Q: What chemical problem does this site pose?

A: The target, a hemerythrin domain-containing protein from Alteromonadaceae, offers a largely helical face where leucines, an isoleucine and a tyrosine lie among charged residues. A binder has to cover greasy surface while accommodating the charges around it. Structures and outcomes here are all computed: each verdict comes from a prediction of the interface, with nothing measured.

Q: These are the sequences.

Target: MKIFEAIRQDHEKQRLLLKILAETSGDTAARREYYQDLKAQIKGHAVAEERHFYAKLIDKEAAPDLPRHAIAEHHEIDEILEKLDETEMSSPVWLRYLKNLQEKVEHHLAEEEQEFFQVAGRLLNEFEKESLADEYREEMAQELVAN

Starting minibinder: MEAKVRRALAVYQWLERMLERMKEKGDKDEKVKKHLEEEAAKFYRLYKRYKRELEEEQRRRRQ

In silico complex, binder last:
Amino acid sequence: MKIFEAIRQDHEKQRLLLKILAETSGDTAARREYYQDLKAQIKGHAVAEERHFYAKLIDKEAAPDLPRHAIAEHHEIDEILEKLDETEMSSPVWLRYLKNLQEKVEHHLAEEEQEFFQVAGRLLNEFEKESLADEYREEMAQELVAN
Amino acid sequence: MEAKVRRALAVYQWLERMLERMKEKGDKDEKVKKHLEEEAAKFYRLYKRYKRELEEEQRRRRQ
Repeated sequence: MKIFEAIRQDHEKQRLLLKILAETSGDTAARREYYQDLKAQIKGHAVAEERHFYAKLIDKEAAPDLPRHAIAEHHEIDEILEKLDETEMSSPVWLRYLKNLQEKVEHHLAEEEQEFFQVAGRLLNEFEKESLADEYREEMAQELVAN
Repeated sequence: MEAKVRRALAVYQWLERMLERMKEKGDKDEKVKKHLEEEAAKFYRLYKRYKRELEEEQRRRRQ
């Protein structure tokens, strides 16, 4: 398994959870459970990317603006999650914030898959891609247990 | 092509685990269950298609 494959698999899980949640109505057991799953996925993914994947690219001292931009987008996503946490799930405002989250997350994931991976793919050798996948997946597993 | 096959299978299996979790918890939200079943079927079909395409690629490369 290589780093971009590992990240793409988790990206798809985020897209699916957002799609499912956007079609829920009111404060249901399904909405509560899948929103917790979504938060764990988003937060664990961001930590695993920043600690291993982005840190490696920063160490290479090439295209340092890409990791910085991606980290800023992680912060913007966290801000939307905070608004969701402060909003009653029965409120129509909750769904409005969730759809805003979906738009922001899907934009962020597409940028990584289309632009960031292309640049990173030229900077990483095959051993590094496999080593980062192992580090990323281990961190992701730890973060999912902790959340 | 190999990564696409693995991704489609991994996502399918993750969706099936979510459906199993719904059953274990007694969650009776039929709308969400139907949506999960539709997505799982979609990714299973993608997996089958990508696997077939991969096998065709491998056959051509052995010639």

How do they meet?

A: The binder uses two helices and their connecting loop. Its first helix runs from target Glu5 past Leu16 to Glu33, and its second returns across Ile20 and Lys19. Every edit is to the binder, and each variant is compared with the current lead, initially the starting design.

Q: What does R6V do?

A: Predicted binding is weaker. Arg6, in the binder's first helix, forms a salt bridge with target Glu5, whereas the short, neutral valine only grazes target Gln9. Losing the charge pair is the likely cost.

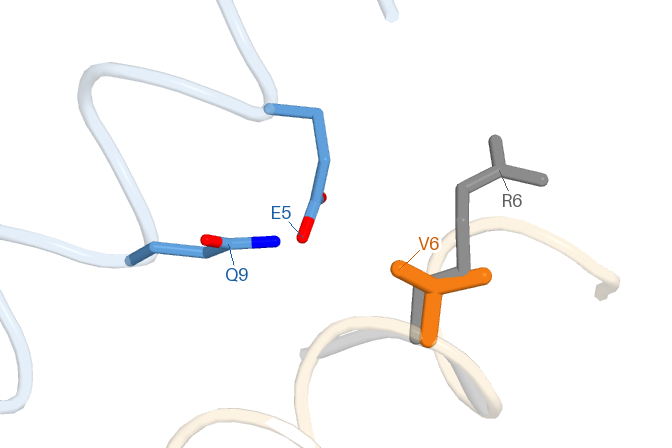
R6V near target Glu5 and Gln9, with the old side chain gray, the new one orange and target residues blue. Dashes in these pictures mark polar contacts in a single prediction; some don't hold up in repeat predictions, and the text doesn't count them.

Q: And M18I, further along that helix?

A: It scores far below the current lead. Either side chain rests against target Tyr34, but binder Arg21 and Lys25 stop packing against target Glu33. Isoleucine branches right beside the backbone, which may fit poorly here and shift the end of the helix.

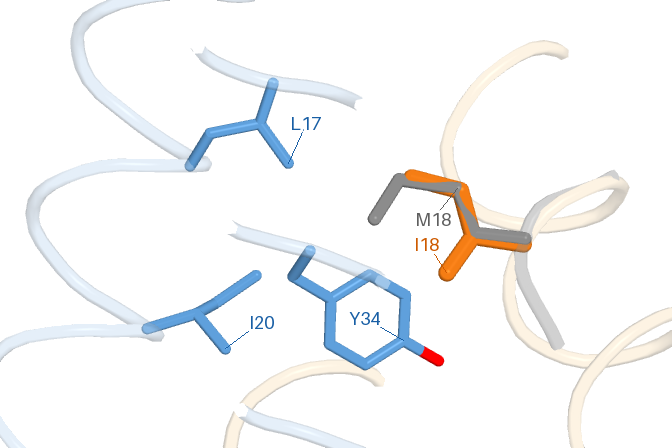
M18I with target Leu17, Ile20 and Tyr34.

Q: How does L36I fare in the second helix?

A: It comes out ahead in the prediction and becomes the current lead. Binder Leu36 touches target Ile20, while isoleucine reaches both Ile20 and Tyr34. Binder Arg21 loses its packing on target Glu33 but keeps its salt bridges. The new shape seems to cover the hydrophobic patch better.

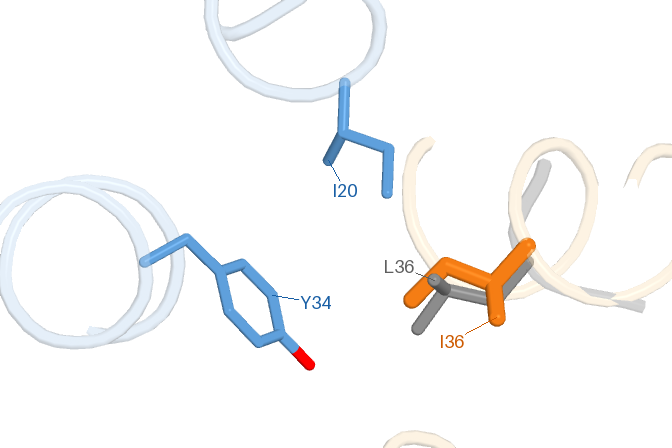
L36I with target Ile20 and Tyr34.

Q: What about W14Q?

A: Predicted binding is much weaker, and the variant has no reliable placement on the target. Trp14, midway along the binder's first helix, spreads over target Lys13, Leu16 and Leu17. A smaller, polar glutamine probably cannot replace that broad nonpolar surface.

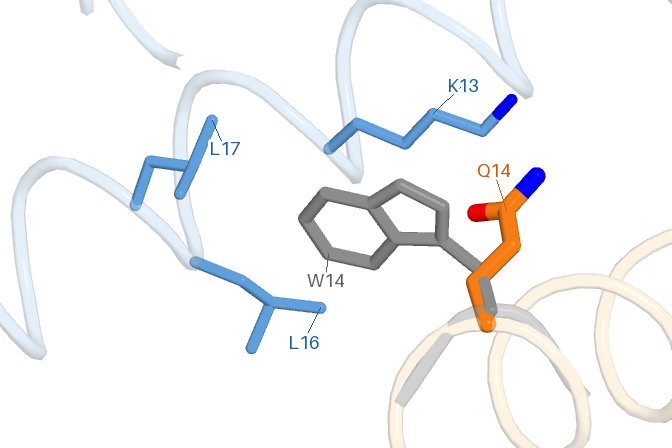
W14Q laid onto the earlier design's pose, with target Lys13, Leu16 and Leu17.

Q: What happens with V11A+F43D?

A: The pair falls far behind in the prediction, with no convincing bound arrangement. In the current lead, Val11 and Phe43, one on each binder helix, lie against target Glu12, and Phe43 also covers target Leu16. Both edits remove nonpolar surface, and aspartate would bring a negative charge near Glu12. Their separate costs are unknown.

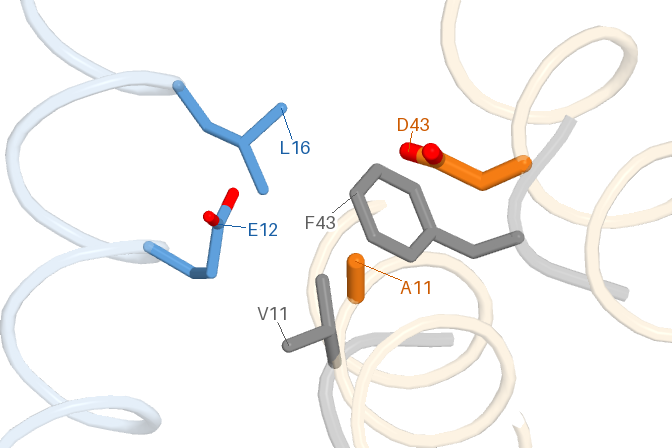
V11A+F43D with target Glu12 and Leu16.

Q: And L15W?

A: It scores far below the current lead, and its docking is uncertain. Leu15, in the binder's first helix, meets target Leu16 at the centre of the interface. There may be too little room for a tryptophan ring.

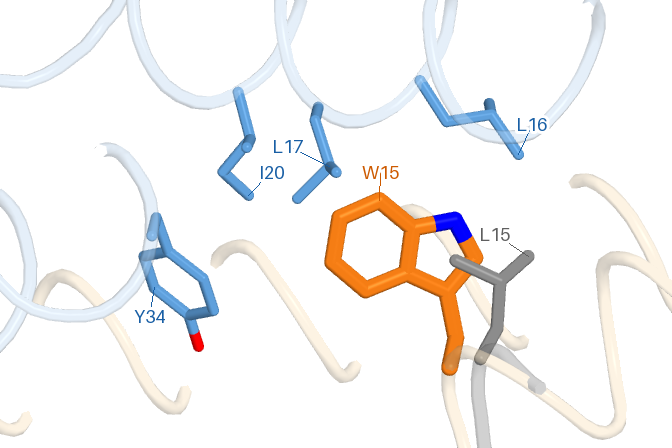
L15W with target Leu16, Leu17, Ile20 and Tyr34.

Q: What does R21Y+K25A give?

A: Much weaker predicted binding, without a dependable pose. Near the end of the binder's first helix, Arg21 pairs with target Glu33 and Asp37, and Lys25 pairs with Glu33. Removing both positive charges plausibly leaves this acidic patch without partners, though the tyrosine's bulk could also matter.

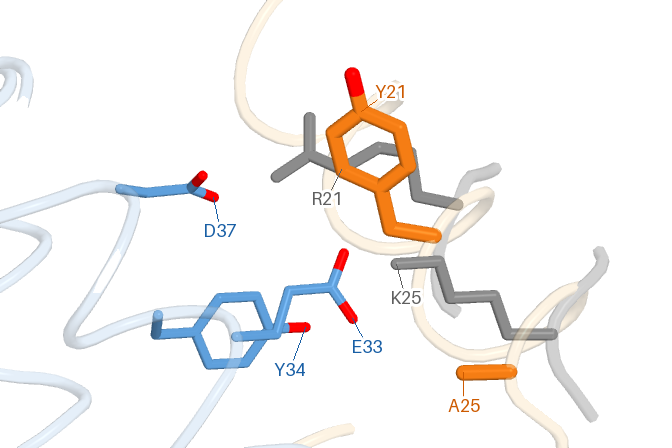
R21Y+K25A with target Glu33, Tyr34 and Asp37.

Q: How about A3L, at the start of that helix?

A: It comes out far behind in the prediction. Binder Ala3 sits against target Glu5, yet the larger leucine hardly contacts it. Binder Arg7 takes over the Glu5 salt bridge from Arg6 and leaves target Gln9, while binder Phe43 loses target Glu12. This suggests that the extra bulk disturbs how the binder sits.

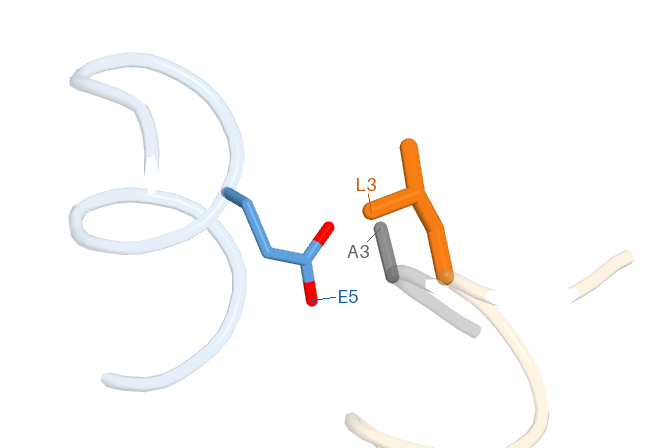
A3L with target Glu5.

Q: What does R6D do?

A: Predicted binding is weaker. Like valine, aspartate gives up the salt bridge to target Glu5 and only brushes Gln9. Binder Arg7 pairs with Glu5 instead, apparently without making up the loss. Since the neutral replacement also falls behind, the missing arginine explains both results more simply than repulsion does.

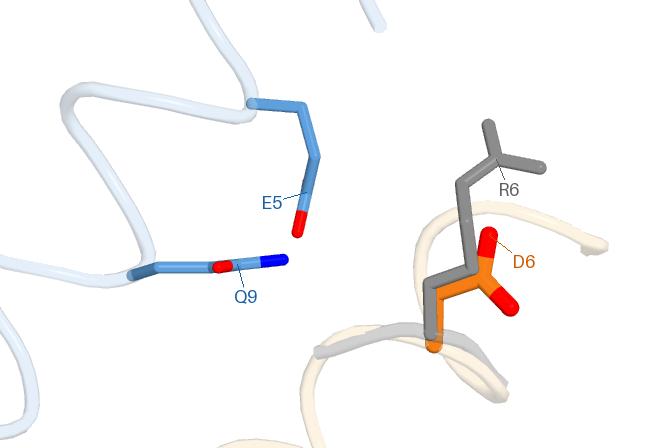
R6D with target Glu5 and Gln9.

Q: And A10R?

A: It scores far below the current lead. Ala10, in the binder's first helix, has only marginal contact with target Gln9, and arginine packs against that residue. The contacts do not explain the drop.

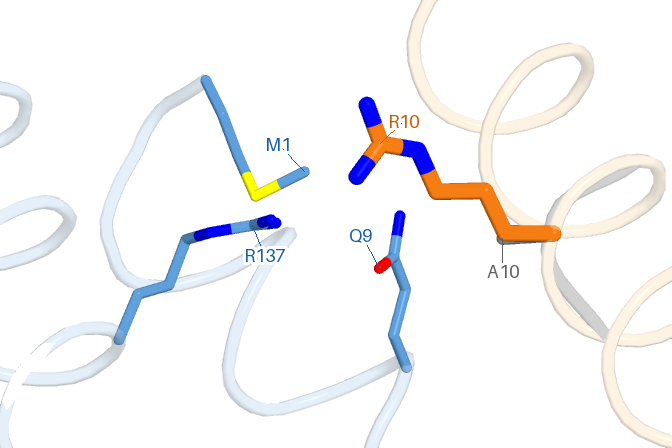
A10R with target Met1, Gln9 and Arg137.

Q: What about R21T?

A: The variant comes out behind in the prediction. Threonine scarcely reaches target Glu33, so the salt bridges from binder Arg21 to Glu33 and Asp37 disappear, and binder Lys25 no longer packs against Glu33. With Arg21 changed alone, this supports the value of a long, positive side chain here.

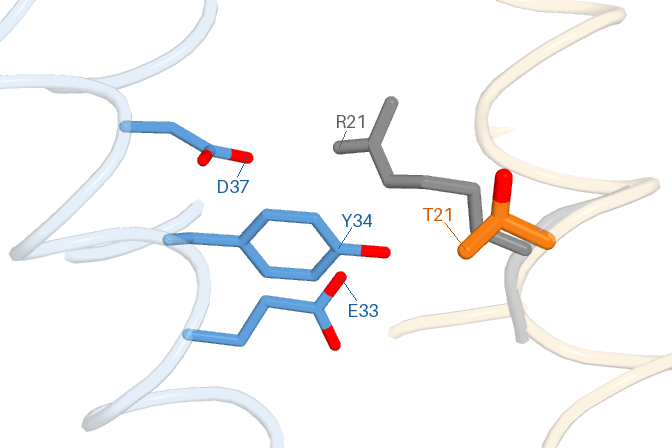
R21T with target Glu33, Tyr34 and Asp37.

Q: How does D27T fare in the loop?

A: Predicted binding is stronger, and this becomes the current lead, with L36I retained. Binder Asp27 holds a negative charge close to target Glu33. Threonine makes no consistent contact with the target, so the gain probably comes from relieving repulsion.

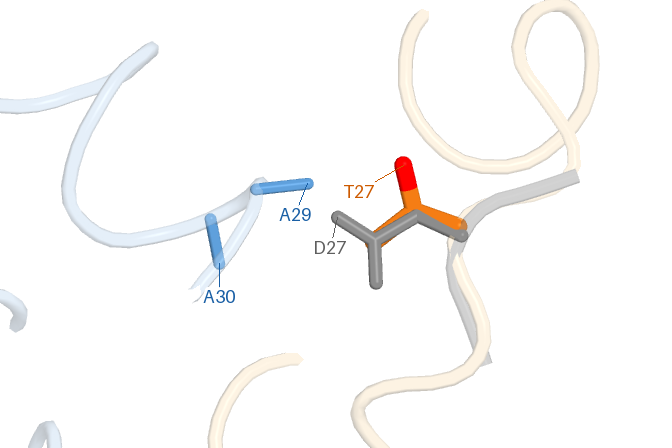
D27T with target Ala29 and Ala30.

Q: And K25M+D29S?

A: Together they score far below the current lead. Binder Met25 still lies against target Glu33 but cannot form lysine's salt bridge, and Ser29 in the binder's loop loses aspartate's contact with target Ala30. Binder Lys31 also loses its hydrogen bond to the backbone of target Glu23, and binder Glu39 its packing on target Lys19. Either edit, or both, could be responsible.

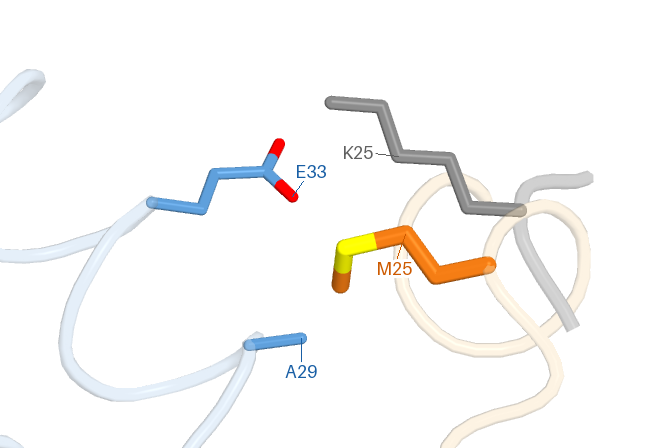
K25M, from K25M+D29S, with target Ala29 and Glu33.

Q: What does H35E do?

A: It scores about level, so the current lead stays. His35, in the binder's second helix, touches target Lys19, Ile20 and Glu23, and glutamate keeps the latter two. Neither the histidine ring nor its contact with Lys19 appears essential.

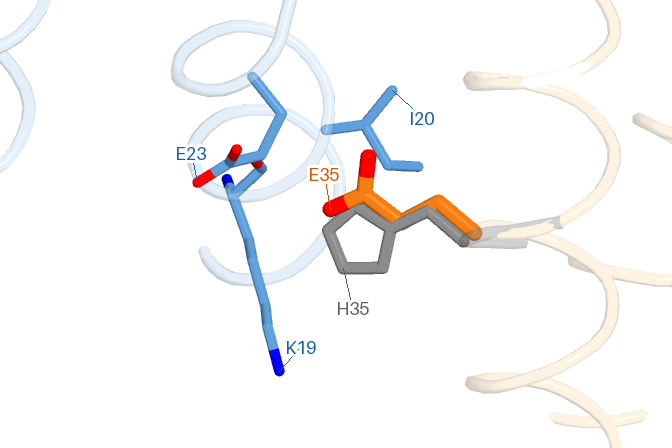
H35E with target Lys19, Ile20 and Glu23.

Q: What about R6I+E39A?

A: Predicted binding is weaker. Binder Ile6 loses the salt bridge to target Glu5, which again passes to binder Arg7. In the second helix, binder Glu39 lies across target Leu16 and pairs with Lys19, whereas alanine just skims Leu16. Replacing Arg6 is already unfavorable alone, so the contribution of E39A remains unclear.

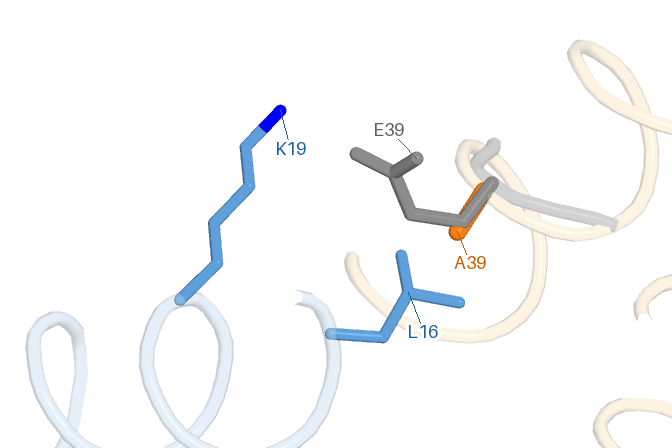
E39A, from R6I+E39A, with target Leu16 and Lys19.

Q: And M18L+H35V?

A: This pair comes out ahead in the prediction and becomes the current lead. Binder Leu18 keeps the contact with target Tyr34, and Val35 keeps target Ile20 and Glu23 while letting go of Lys19. Binder Arg21 regains packing on target Glu33, Thr27 meets target Ala30, and Lys31 exchanges its backbone hydrogen bond for packing against target Glu23. Leucine, like methionine, branches nowhere next to the backbone, which may be why it is tolerated where isoleucine is not. Neither edit can be credited alone.

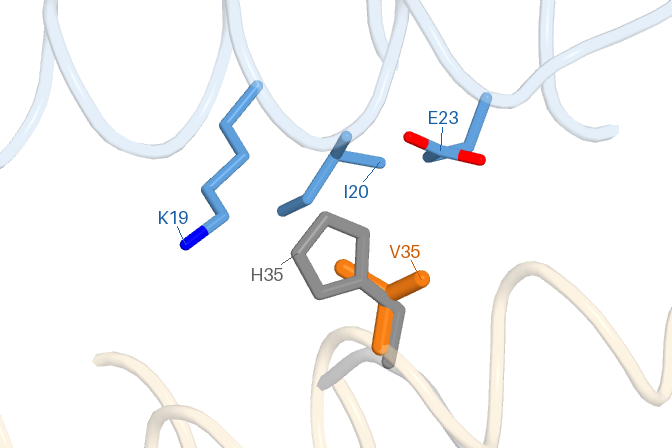
H35V, from M18L+H35V, with target Lys19, Ile20 and Glu23.

Q: Which design is best overall?

A: The one carrying M18L+D27T+H35V+L36I. It scores far above the starting design, and its interface is predicted with confidence.

Final minibinder: MEAKVRRALAVYQWLERLLERMKEKGTKDEKVKKVIEEEAAKFYRLYKRYKRELEEEQRRRRQ

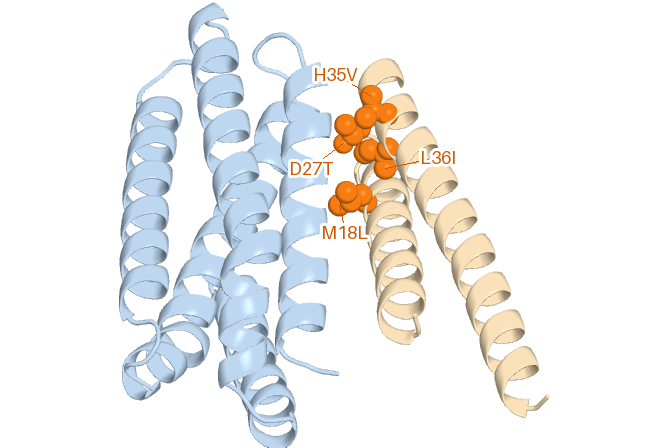
The final complex, with the target pale blue, the binder pale orange and side chains that differ from the start as orange spheres.

Q: What does this target want from a binder?

A: The predictions favor a closely fitted hydrophobic centre. Binder Trp14 and Leu15 cover the region around target Leu16, Ile36 spans target Ile20 and Tyr34, and leucine or methionine at binder position 18 meets Tyr34. Binder Val11 and Phe43 are worth keeping against target Glu12, though the evidence concerns them as a pair. Binder position 35 is more permissive, with valine in the best design.

Around that centre, they favor long, positive side chains facing the target's acids: binder Arg6 at Glu5, and Arg21 at Glu33 and Asp37. Binder Lys25 with target Glu33, and binder Glu39 with target Lys19, also persist, with support only from combined edits. Neutral threonine suits binder position 27.

They disfavor an acid in that loop position beside target Glu33, a smaller polar residue in place of binder Trp14, isoleucine at binder position 18, and larger side chains at binder positions 3, 10 and 15.